Changing the side chains of a helical minibinder against archease

The starting design is a minibinder of 63 residues that rests two helices against its target, the bacterial protein archease.

Target sequence: MATARPRYEPLEHTAEAGIIARGATLAEAFANAAEGMYALQLELDGIEEREEREVALEGESPEALLIDWLLELIFLTDTEGLVFRRFLVEELSETRLRARAWGERFDPERHQAHNVGVKAVTRHLLEIGREDGGYRVQVLFDI

Starting design: PSEALRELMYPIHREMLEINRALFRAEKRDGDDDDDDELDELADELLELMHQFMQVKREYRAQ

Co-folded model of the target and the binder:
Amino acid sequence: MATARPRYEPLEHTAEAGIIARGATLAEAFANAAEGMYALQLELDGIEEREEREVALEGESPEALLIDWLLELIFLTDTEGLVFRRFLVEELSETRLRARAWGERFDPERHQAHNVGVKAVTRHLLEIGREDGGYRVQVLFDI
Amino acid sequence: PSEALRELMYPIHREMLEINRALFRAEKRDGDDDDDDELDELADELLELMHQFMQVKREYRAQ
């Protein structure tokens, strides 16, 4: 019996875009949420892992850390022109996150962008919960 | 060039993260009178910071 539980999927909601992401651990769900966020914006297959960035955060809760995790990635994309395709959340607790992301500078001649750009992450309908021996996170973006 | 943009935007980014954390703290507290006013003010500040963030980025890239 195959499970139909993708690592991430689009969330349809009115005039906003979002992601539902899943993982066996919460750290995996966070990594998959980041992958989903970039998959909304461009085809990931063409992104080479030429550059690495570290993200280290302290926060008040896993929900706050999820928001801050995604905002840090947006900040790197906005200021350095990087797009990421692979993510690893190495440490995640109630108050701390440490992670890595791999990708390269966006190249309009090699990369296929979609008609969606993520400007920010919202708290609207934010959810973190358990699901069949794993975790589910839900987040909406301002596009 | 990307380092210069980062230096212009980083203070705004850090403030947005601090406001986001304050919003989560305020949402966890019991009571809903003075906290409701605080939540509204923090949400307005976050929106203004997001606007400033986008505007600094737009103006820098237009140079």
């Amino acid at each position: 019996m195959a499970t139909a539980r993708p690592r991430y999927e689009p969330l349809e909601h009115t005039a906003e875009a979002g992601i539902i992401a899943r993982g066996a651990t919460l750290a995996e769900a966070f990594a998959n949420a980041a992958e989903g966020m970039y998959a909304l914006q461009l085809e990931l297959d063409g992104i080479e892992e030429r550059e690495e960035r570290e993200v280290a955060l302290e926060g008040e809760s896993p929900e706050a850390l999820l928001i801050d995790w995604l905002l840090e990635l947006i900040f790197l994309t906005d200021t350095e022109g990087l797009v990421f395709r692979r993510f690893l959340v190495e440490e995640l607790s109630e108050t701390r996150l440490r992670a890595r992301a791999w990708g390269e500078r966006f190249d309009p001649e090699r990369h296929q962008a979609h008609n969606v750009g993520v400007k920010a992450v919202t708290r609207h309908l934010l959810e973190i919960g358990r699901e069949d021996g794993g975790y589910r996170v839900q987040v909406l973006f301002d596009i | 060039p990307s380092e210069a943009l980062r230096e212009l935007m980083y203070p705004i980014h850090r403030e947005m993260l601090e406001i986001n954390r304050a919003l989560f703290r305020a949402e966890k507290r019991d009571g809903d009178d003075d906290d409701d006013d605080e939540l509204d003010e923090l949400a307005d500040e976050l929106l203004e910071l997001m606007h400033q963030f986008m505007q600094v980025k737009r103006e820098y890239r237009a140079q």

The binder's first helix makes most of the contact. At one end, R6, M9 and Y10 lie over the target's F75 and T79. In the middle, H13 and L17 meet the target's helical stretch from D68 to F75. At the other end, F24 sits among the target's E63, A64, I67, R123 and L126, flanked by salt bridges. The second helix reaches the target's F75, D78 and K119.

All structures and shifts in binding described here are computed, and none has been measured. Each candidate carries one or more changes to the binder and is compared with the parent sequence, meaning the best design up to that point.

The first candidate sets Y10V/F24Y against the parent sequence, and the predicted advantage goes to the parent. Originally Y10 lies against the target's F75, and F24 fills the site around the target's I67 and L126. The candidate has no reliable modelled pose, so its contacts are unknown and the loss cannot be assigned to either change.

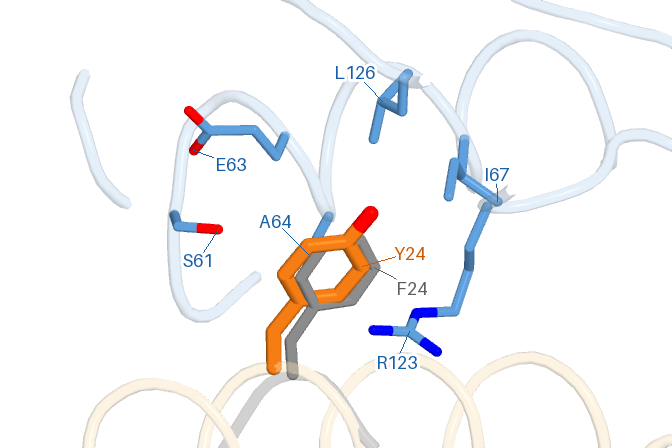
F24Y near the target's E63, A64, I67, R123 and L126, with the old side chain in gray, the new one in orange and target residues in blue. In every panel, a dashed line is a polar contact in that particular model; the text goes by what most predictions agree on, which may be fewer bonds.

Next comes R21S, which is predicted to help binding. The arginine forms a salt bridge with the target's D68 and a hydrogen bond to the backbone of its E58. Serine trades both for a hydrogen bond to the target's E60, while the binder's F24 gains contact with E60 and its N20 leaves the target's I67. A small side chain may let this end of the helix settle closer to the E60 loop. R21S is carried forward.

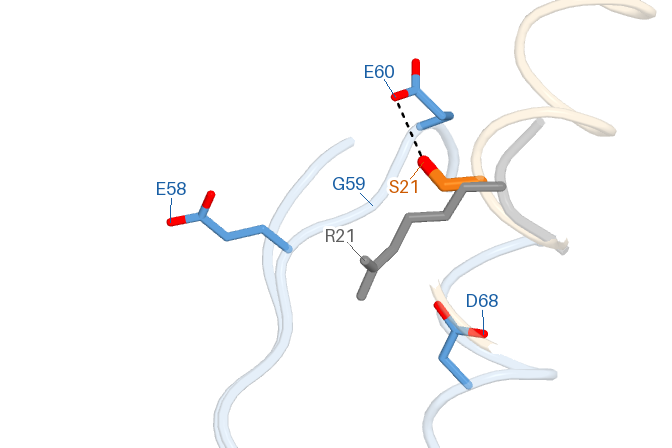
R21S with the target's E58, G59, E60 and D68.

With H13S, affinity will probably decrease. Histidine packs against the target's L71, E72 and F75 and hydrogen-bonds to E72, whereas serine keeps only the F75 contact. Although serine is also polar, it seems too short to fill this space or reach the carboxylate.

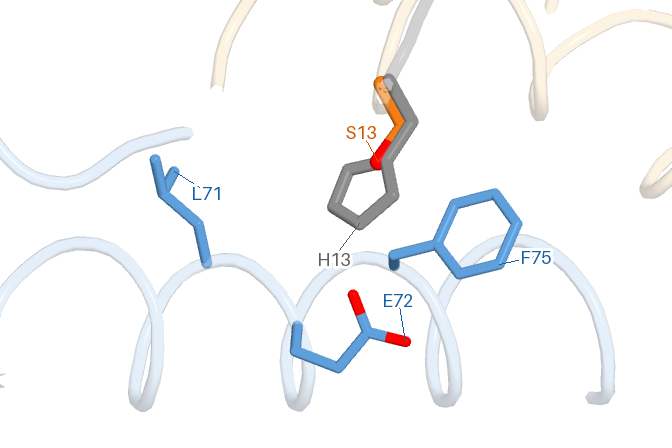
H13S with the target's L71, E72 and F75.

Engagement of the target by the K57Y candidate wanes sharply in the prediction. Lysine lies along the target's D78 and forms a salt bridge with it. No dependable pose emerges with tyrosine, but replacing a flexible, positive side chain with a neutral ring plausibly removes an important anchor.

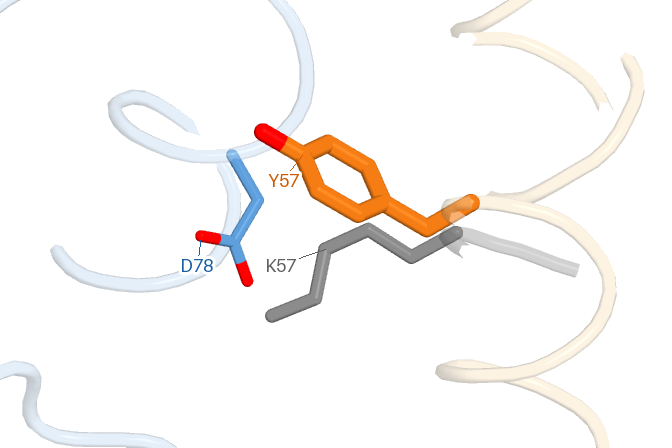
K57Y beside the target's D78.

R25Y is expected to lower affinity. The arginine rests against the target's E60 and pairs with its negative charge, a pairing tyrosine cannot supply. That is a likely cause, though the candidate's placement is too uncertain to show what the ring does instead.

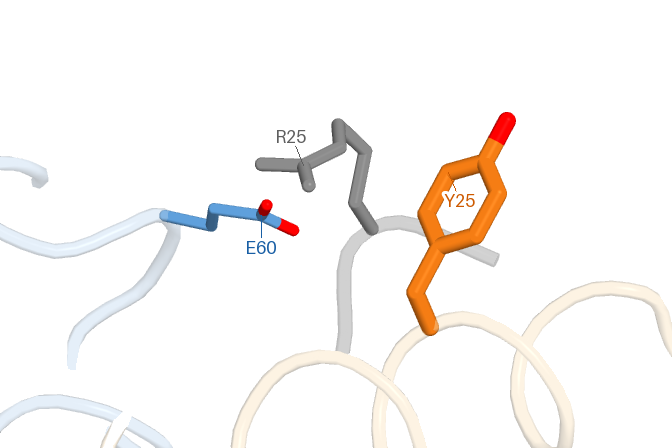
R25Y beside the target's E60.

Between M9S and the parent sequence, predicted binding favors the parent. Methionine covers the target's T79, and the serine candidate cannot be placed with confidence. Threonine has a methyl group as well as a hydroxyl, so a long nonpolar neighbor may suit it better than a short polar one.

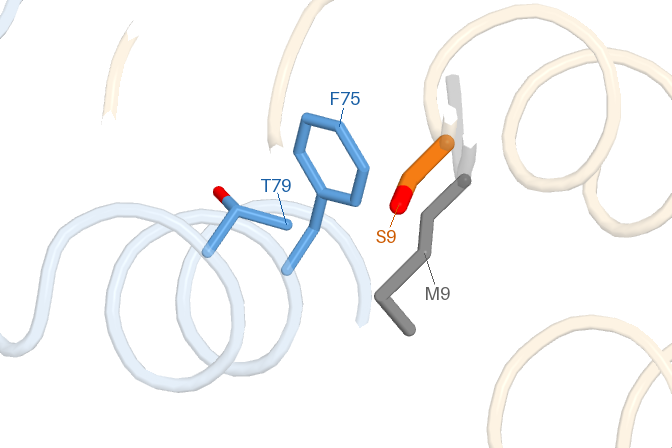
M9S with the target's F75 and T79.

Evaluated together, L23M/H51D/Y60F improve predicted binding. Methionine at 23 packs against the target's R123, just as leucine does, and binder positions 51 and 60 make no lasting target contact before or after. The contacts do not explain the gain, and no single change can take the credit. All three enter the parent sequence.

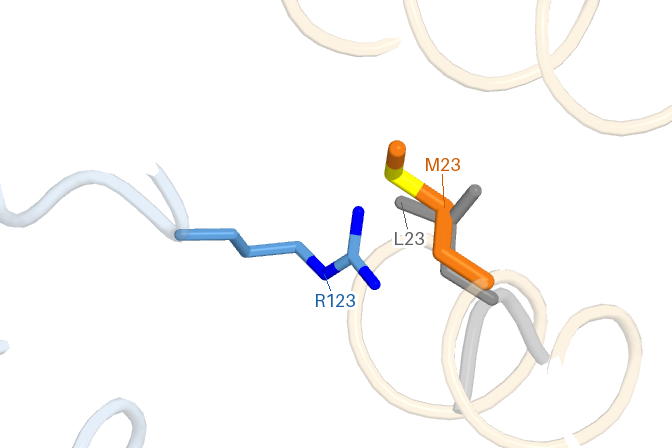
L23M beside the target's R123.

Given Y10L/M50Q, affinity will probably increase. Leucine takes over tyrosine's contact with the target's F75, so an aromatic ring is evidently not required here. On the second helix, M50 packs against the target's A120, which glutamine only grazes. No new contact accounts for the improvement, and the two changes are kept as a pair.

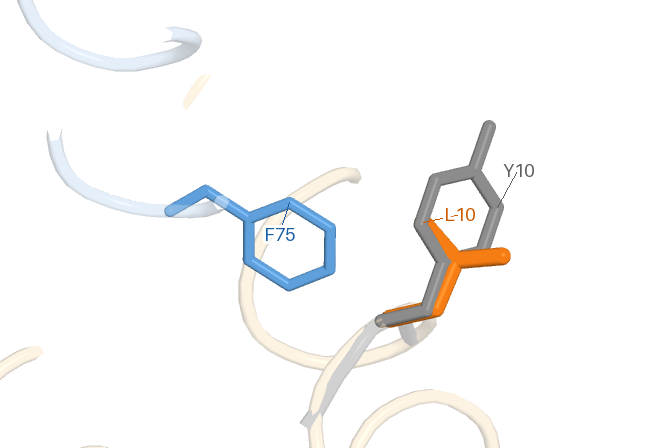
Y10L beside the target's F75.

For H13A, modelled engagement falls steeply, and no trustworthy pose is found. Alanine has neither the ring that lies against the target's L71, E72 and F75 nor a group that can hydrogen-bond to E72. Together with the serine result, this suggests that position 13 needs histidine's size, its polar reach, or both.

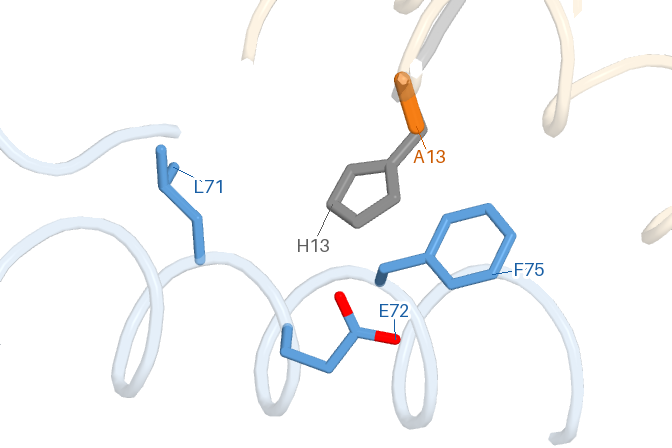
H13A, laid onto the parent's pose, with the target's L71, E72 and F75.

F24Y, this time alone, is expected to lower affinity greatly. Phenylalanine touches the target's E60, E63, A64, I67 and L126. Tyrosine keeps the first three but loses the hydrophobic I67 and L126. Burying a hydroxyl without a hydrogen-bond partner is costly, which may be why the ring no longer reaches them.

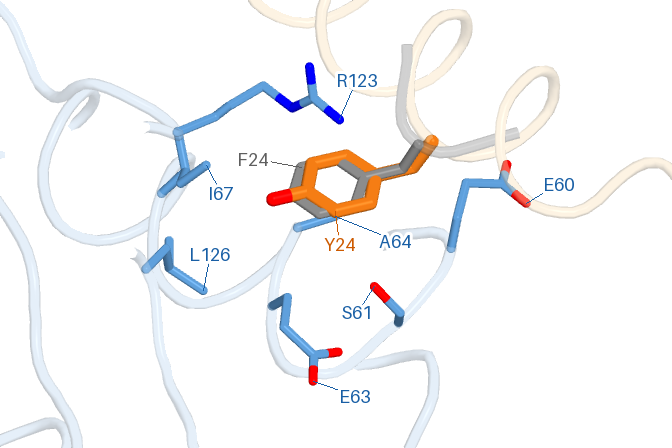
F24Y with the target's E60, E63, A64, I67, R123 and L126.

Comparing R6L with the parent sequence gives the parent the predicted advantage. Both side chains contact the target's F75, but in the candidate the binder's neighboring L5 loses its contact with the target's T79. The shorter, branched leucine may seat this end of the helix less well.

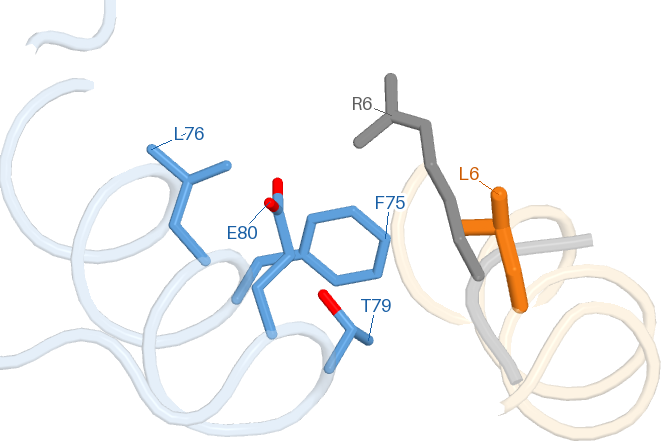
R6L with the target's F75, L76, T79 and E80.

The pair R6S/S21H is computed to hurt binding. Serine at 6 exchanges packing on the target's F75 for a hydrogen bond to its T79. Histidine at 21 gives up the bond to the target's E60 and instead packs and hydrogen-bonds with its D68, while the binder's N20 loses its own bond to D68. The new hydrogen bonds come at the expense of existing interactions, and either change could be responsible.

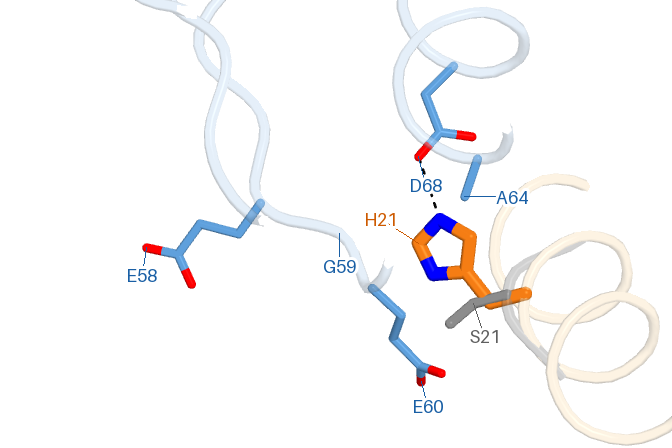
S21H with the target's E58, E60, A64 and D68.

With R6W/M9Q/F24Y, affinity will probably drop a long way. The changes alter the side chains that meet the target's F75, its T79 and its I67/L126 patch, and the resulting pose is unreliable. F24Y alone already brings a large predicted loss, so little can be learned about the other two.

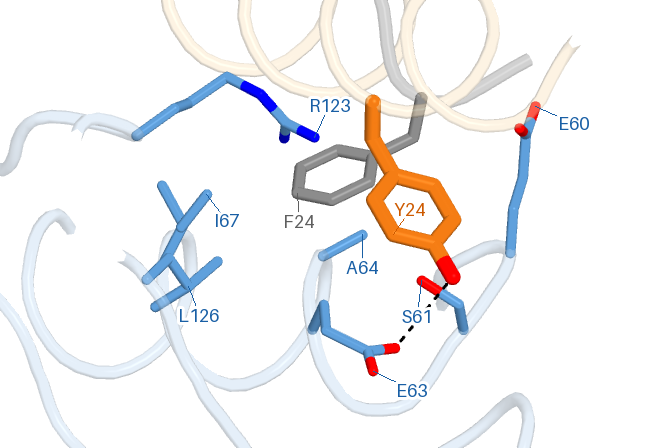
F24Y, one of three changes, with the target's E60, E63, A64, I67 and L126.

Predicted engagement by the R6M candidate stays about the same. Methionine keeps arginine's contact with the target's F75 and adds its T79 and E80, without a net benefit. Since methionine is tolerated and leucine fares worse, a long, flexible chain appears to matter more here than charge. The parent sequence keeps R6.

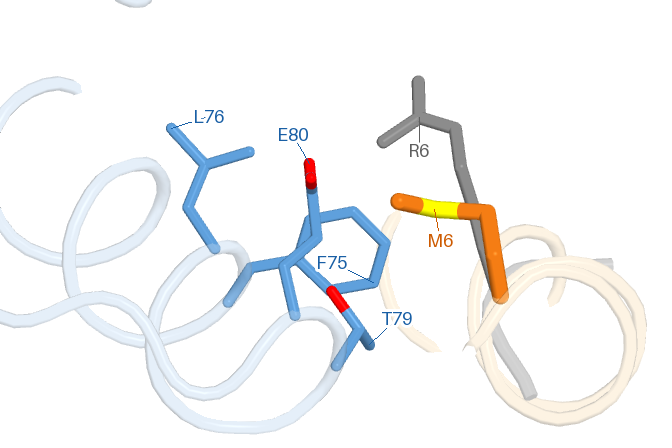
R6M with the target's F75, L76, T79 and E80.

L10V is expected to reduce affinity. Both residues touch the target's F75, so the contacts alone do not separate them. Valine is shorter and branches next to the backbone, so it may cover the ring less fully, and it is generally less favorable in a helix.

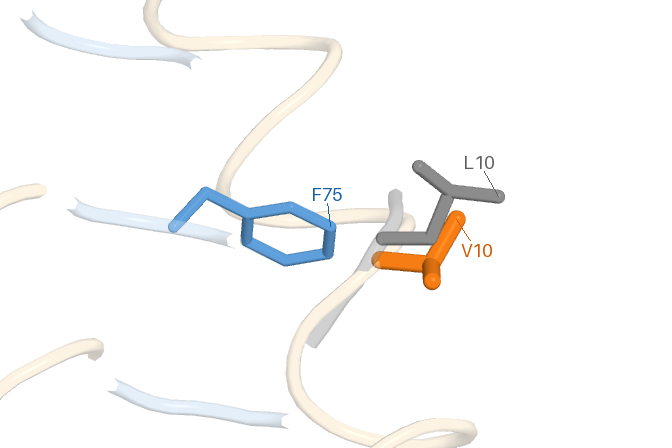
L10V beside the target's F75.

L5W/E27M/R61N against the parent sequence leaves the parent far ahead in predicted binding. Tryptophan extends position 5's contact from the target's T79 to its D78, and the binder's R6 gains a salt bridge with the target's E80. However, methionine at 27 loses the salt bridge with the target's R123 and hardly meets it, and asparagine at 61 drops a hydrogen bond to the D78 backbone. These polar losses may outweigh the gains, though their effects cannot be separated.

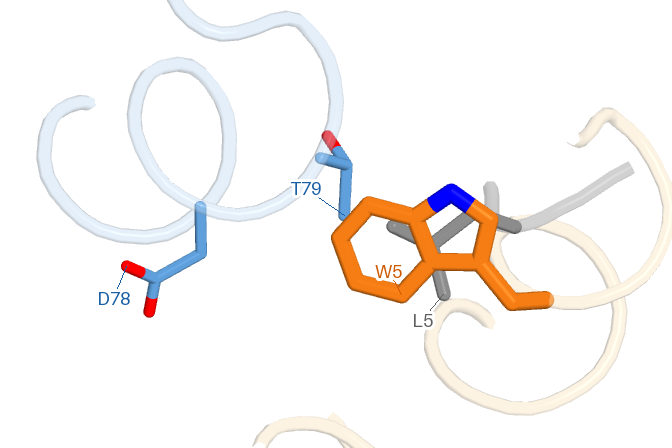
L5W with the target's D78 and T79.

Evaluation of L5Y/S21H/F24W predicts much weaker binding. Tyrosine at 5 keeps the target's T79 and adds packing and a hydrogen bond with its D78. Nearby, the binder's R6 shifts from the target's F75 to T79, and M9 picks up F75. Histidine at 21 again switches from the target's E60 to D68, and the binder's N20 again loses its D68 bond. Tryptophan at 24 retains the target's I67 and L126 and gains R123, but loses E60. Three larger side chains may together disturb how the helix sits.

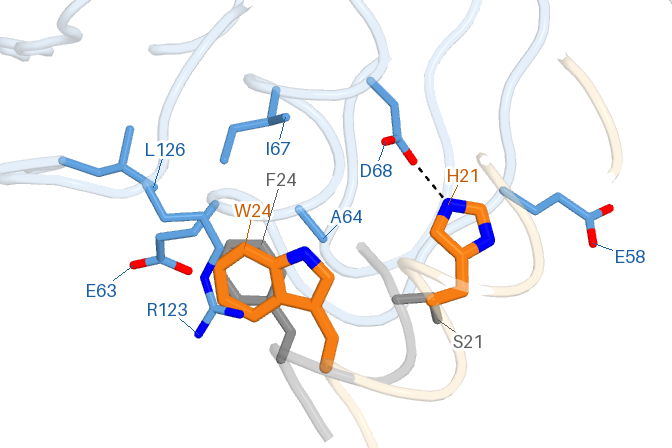
F24W and S21H with the target's E63, A64, I67, D68, R123 and L126.

With F53Y, affinity will probably rise. The ring still packs against the target's F75 and D78, and the new hydroxyl hydrogen-bonds to D78. The same substitution is unfavorable at position 24, and the likely difference is that here the hydroxyl finds a partner without sacrificing packing. F53Y joins the parent sequence.

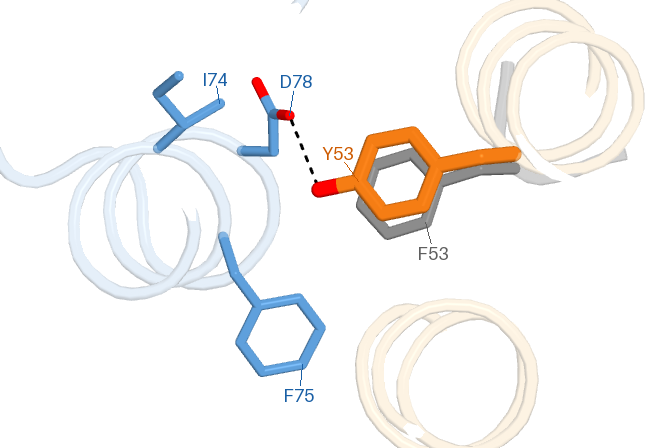
F53Y with the target's I74, F75 and D78.

Engagement by the A22E/M54Q/R61M candidate is essentially unchanged in the prediction. Binder position 22 makes no stable target contact with either residue, and glutamine at 54 lies against the target's K119 as methionine does. In this parent R61 only brushes the target's D78, as does its replacement. These positions seem tolerant, at least in this combination, and the changes are not adopted.

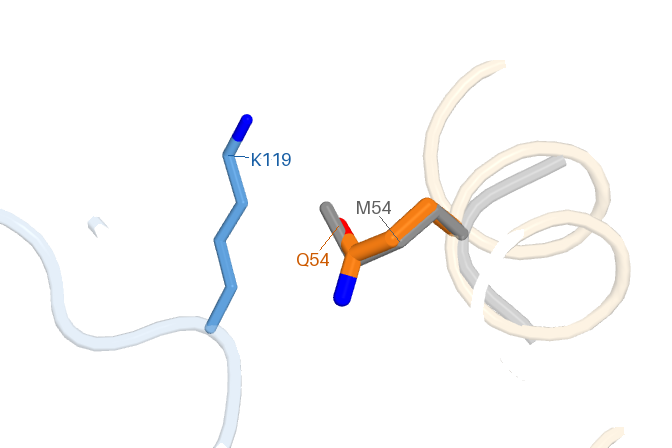
M54Q beside the target's K119.

The best design overall carries Y10L/R21S/L23M/M50Q/H51D/F53Y/Y60F. It has a confidently modelled interface and is predicted to bind far better than the starting design.

Final design: PSEALRELMLPIHREMLEINSAMFRAEKRDGDDDDDDELDELADELLELQDQYMQVKREFRAQ

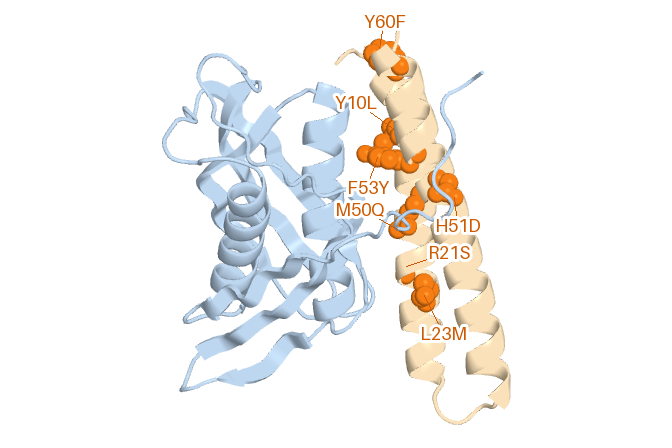
The final complex, with the target in pale blue, the binder in pale orange and side chains that differ from the start as orange spheres.

For this target, the predictions favor close nonpolar packing at both ends of the binder's first helix. Around the target's F75 and T79, that means a long, flexible arginine or methionine at 6, methionine at 9, and leucine over valine at 10. At the other end, phenylalanine at 24 reaches the target's I67 and L126. Between them, histidine at 13 supplies both packing and a hydrogen bond to the target's E72.

The predictions also favor specific partners for the target's acidic residues: serine at 21 and arginine at 25 for E60, and tyrosine at 53 and lysine at 57 for D78. Glutamate at 27 pairs with the target's R123, although its value is not tested alone.

They disfavor small residues at 9 and 13, leucine at 6, tyrosine at 24, and replacing the positive side chains at 25 or 57 with tyrosine. Extra bulk and extra contacts do not guarantee a predicted gain. An added polar group looks most promising where it finds a partner and leaves the existing packing intact.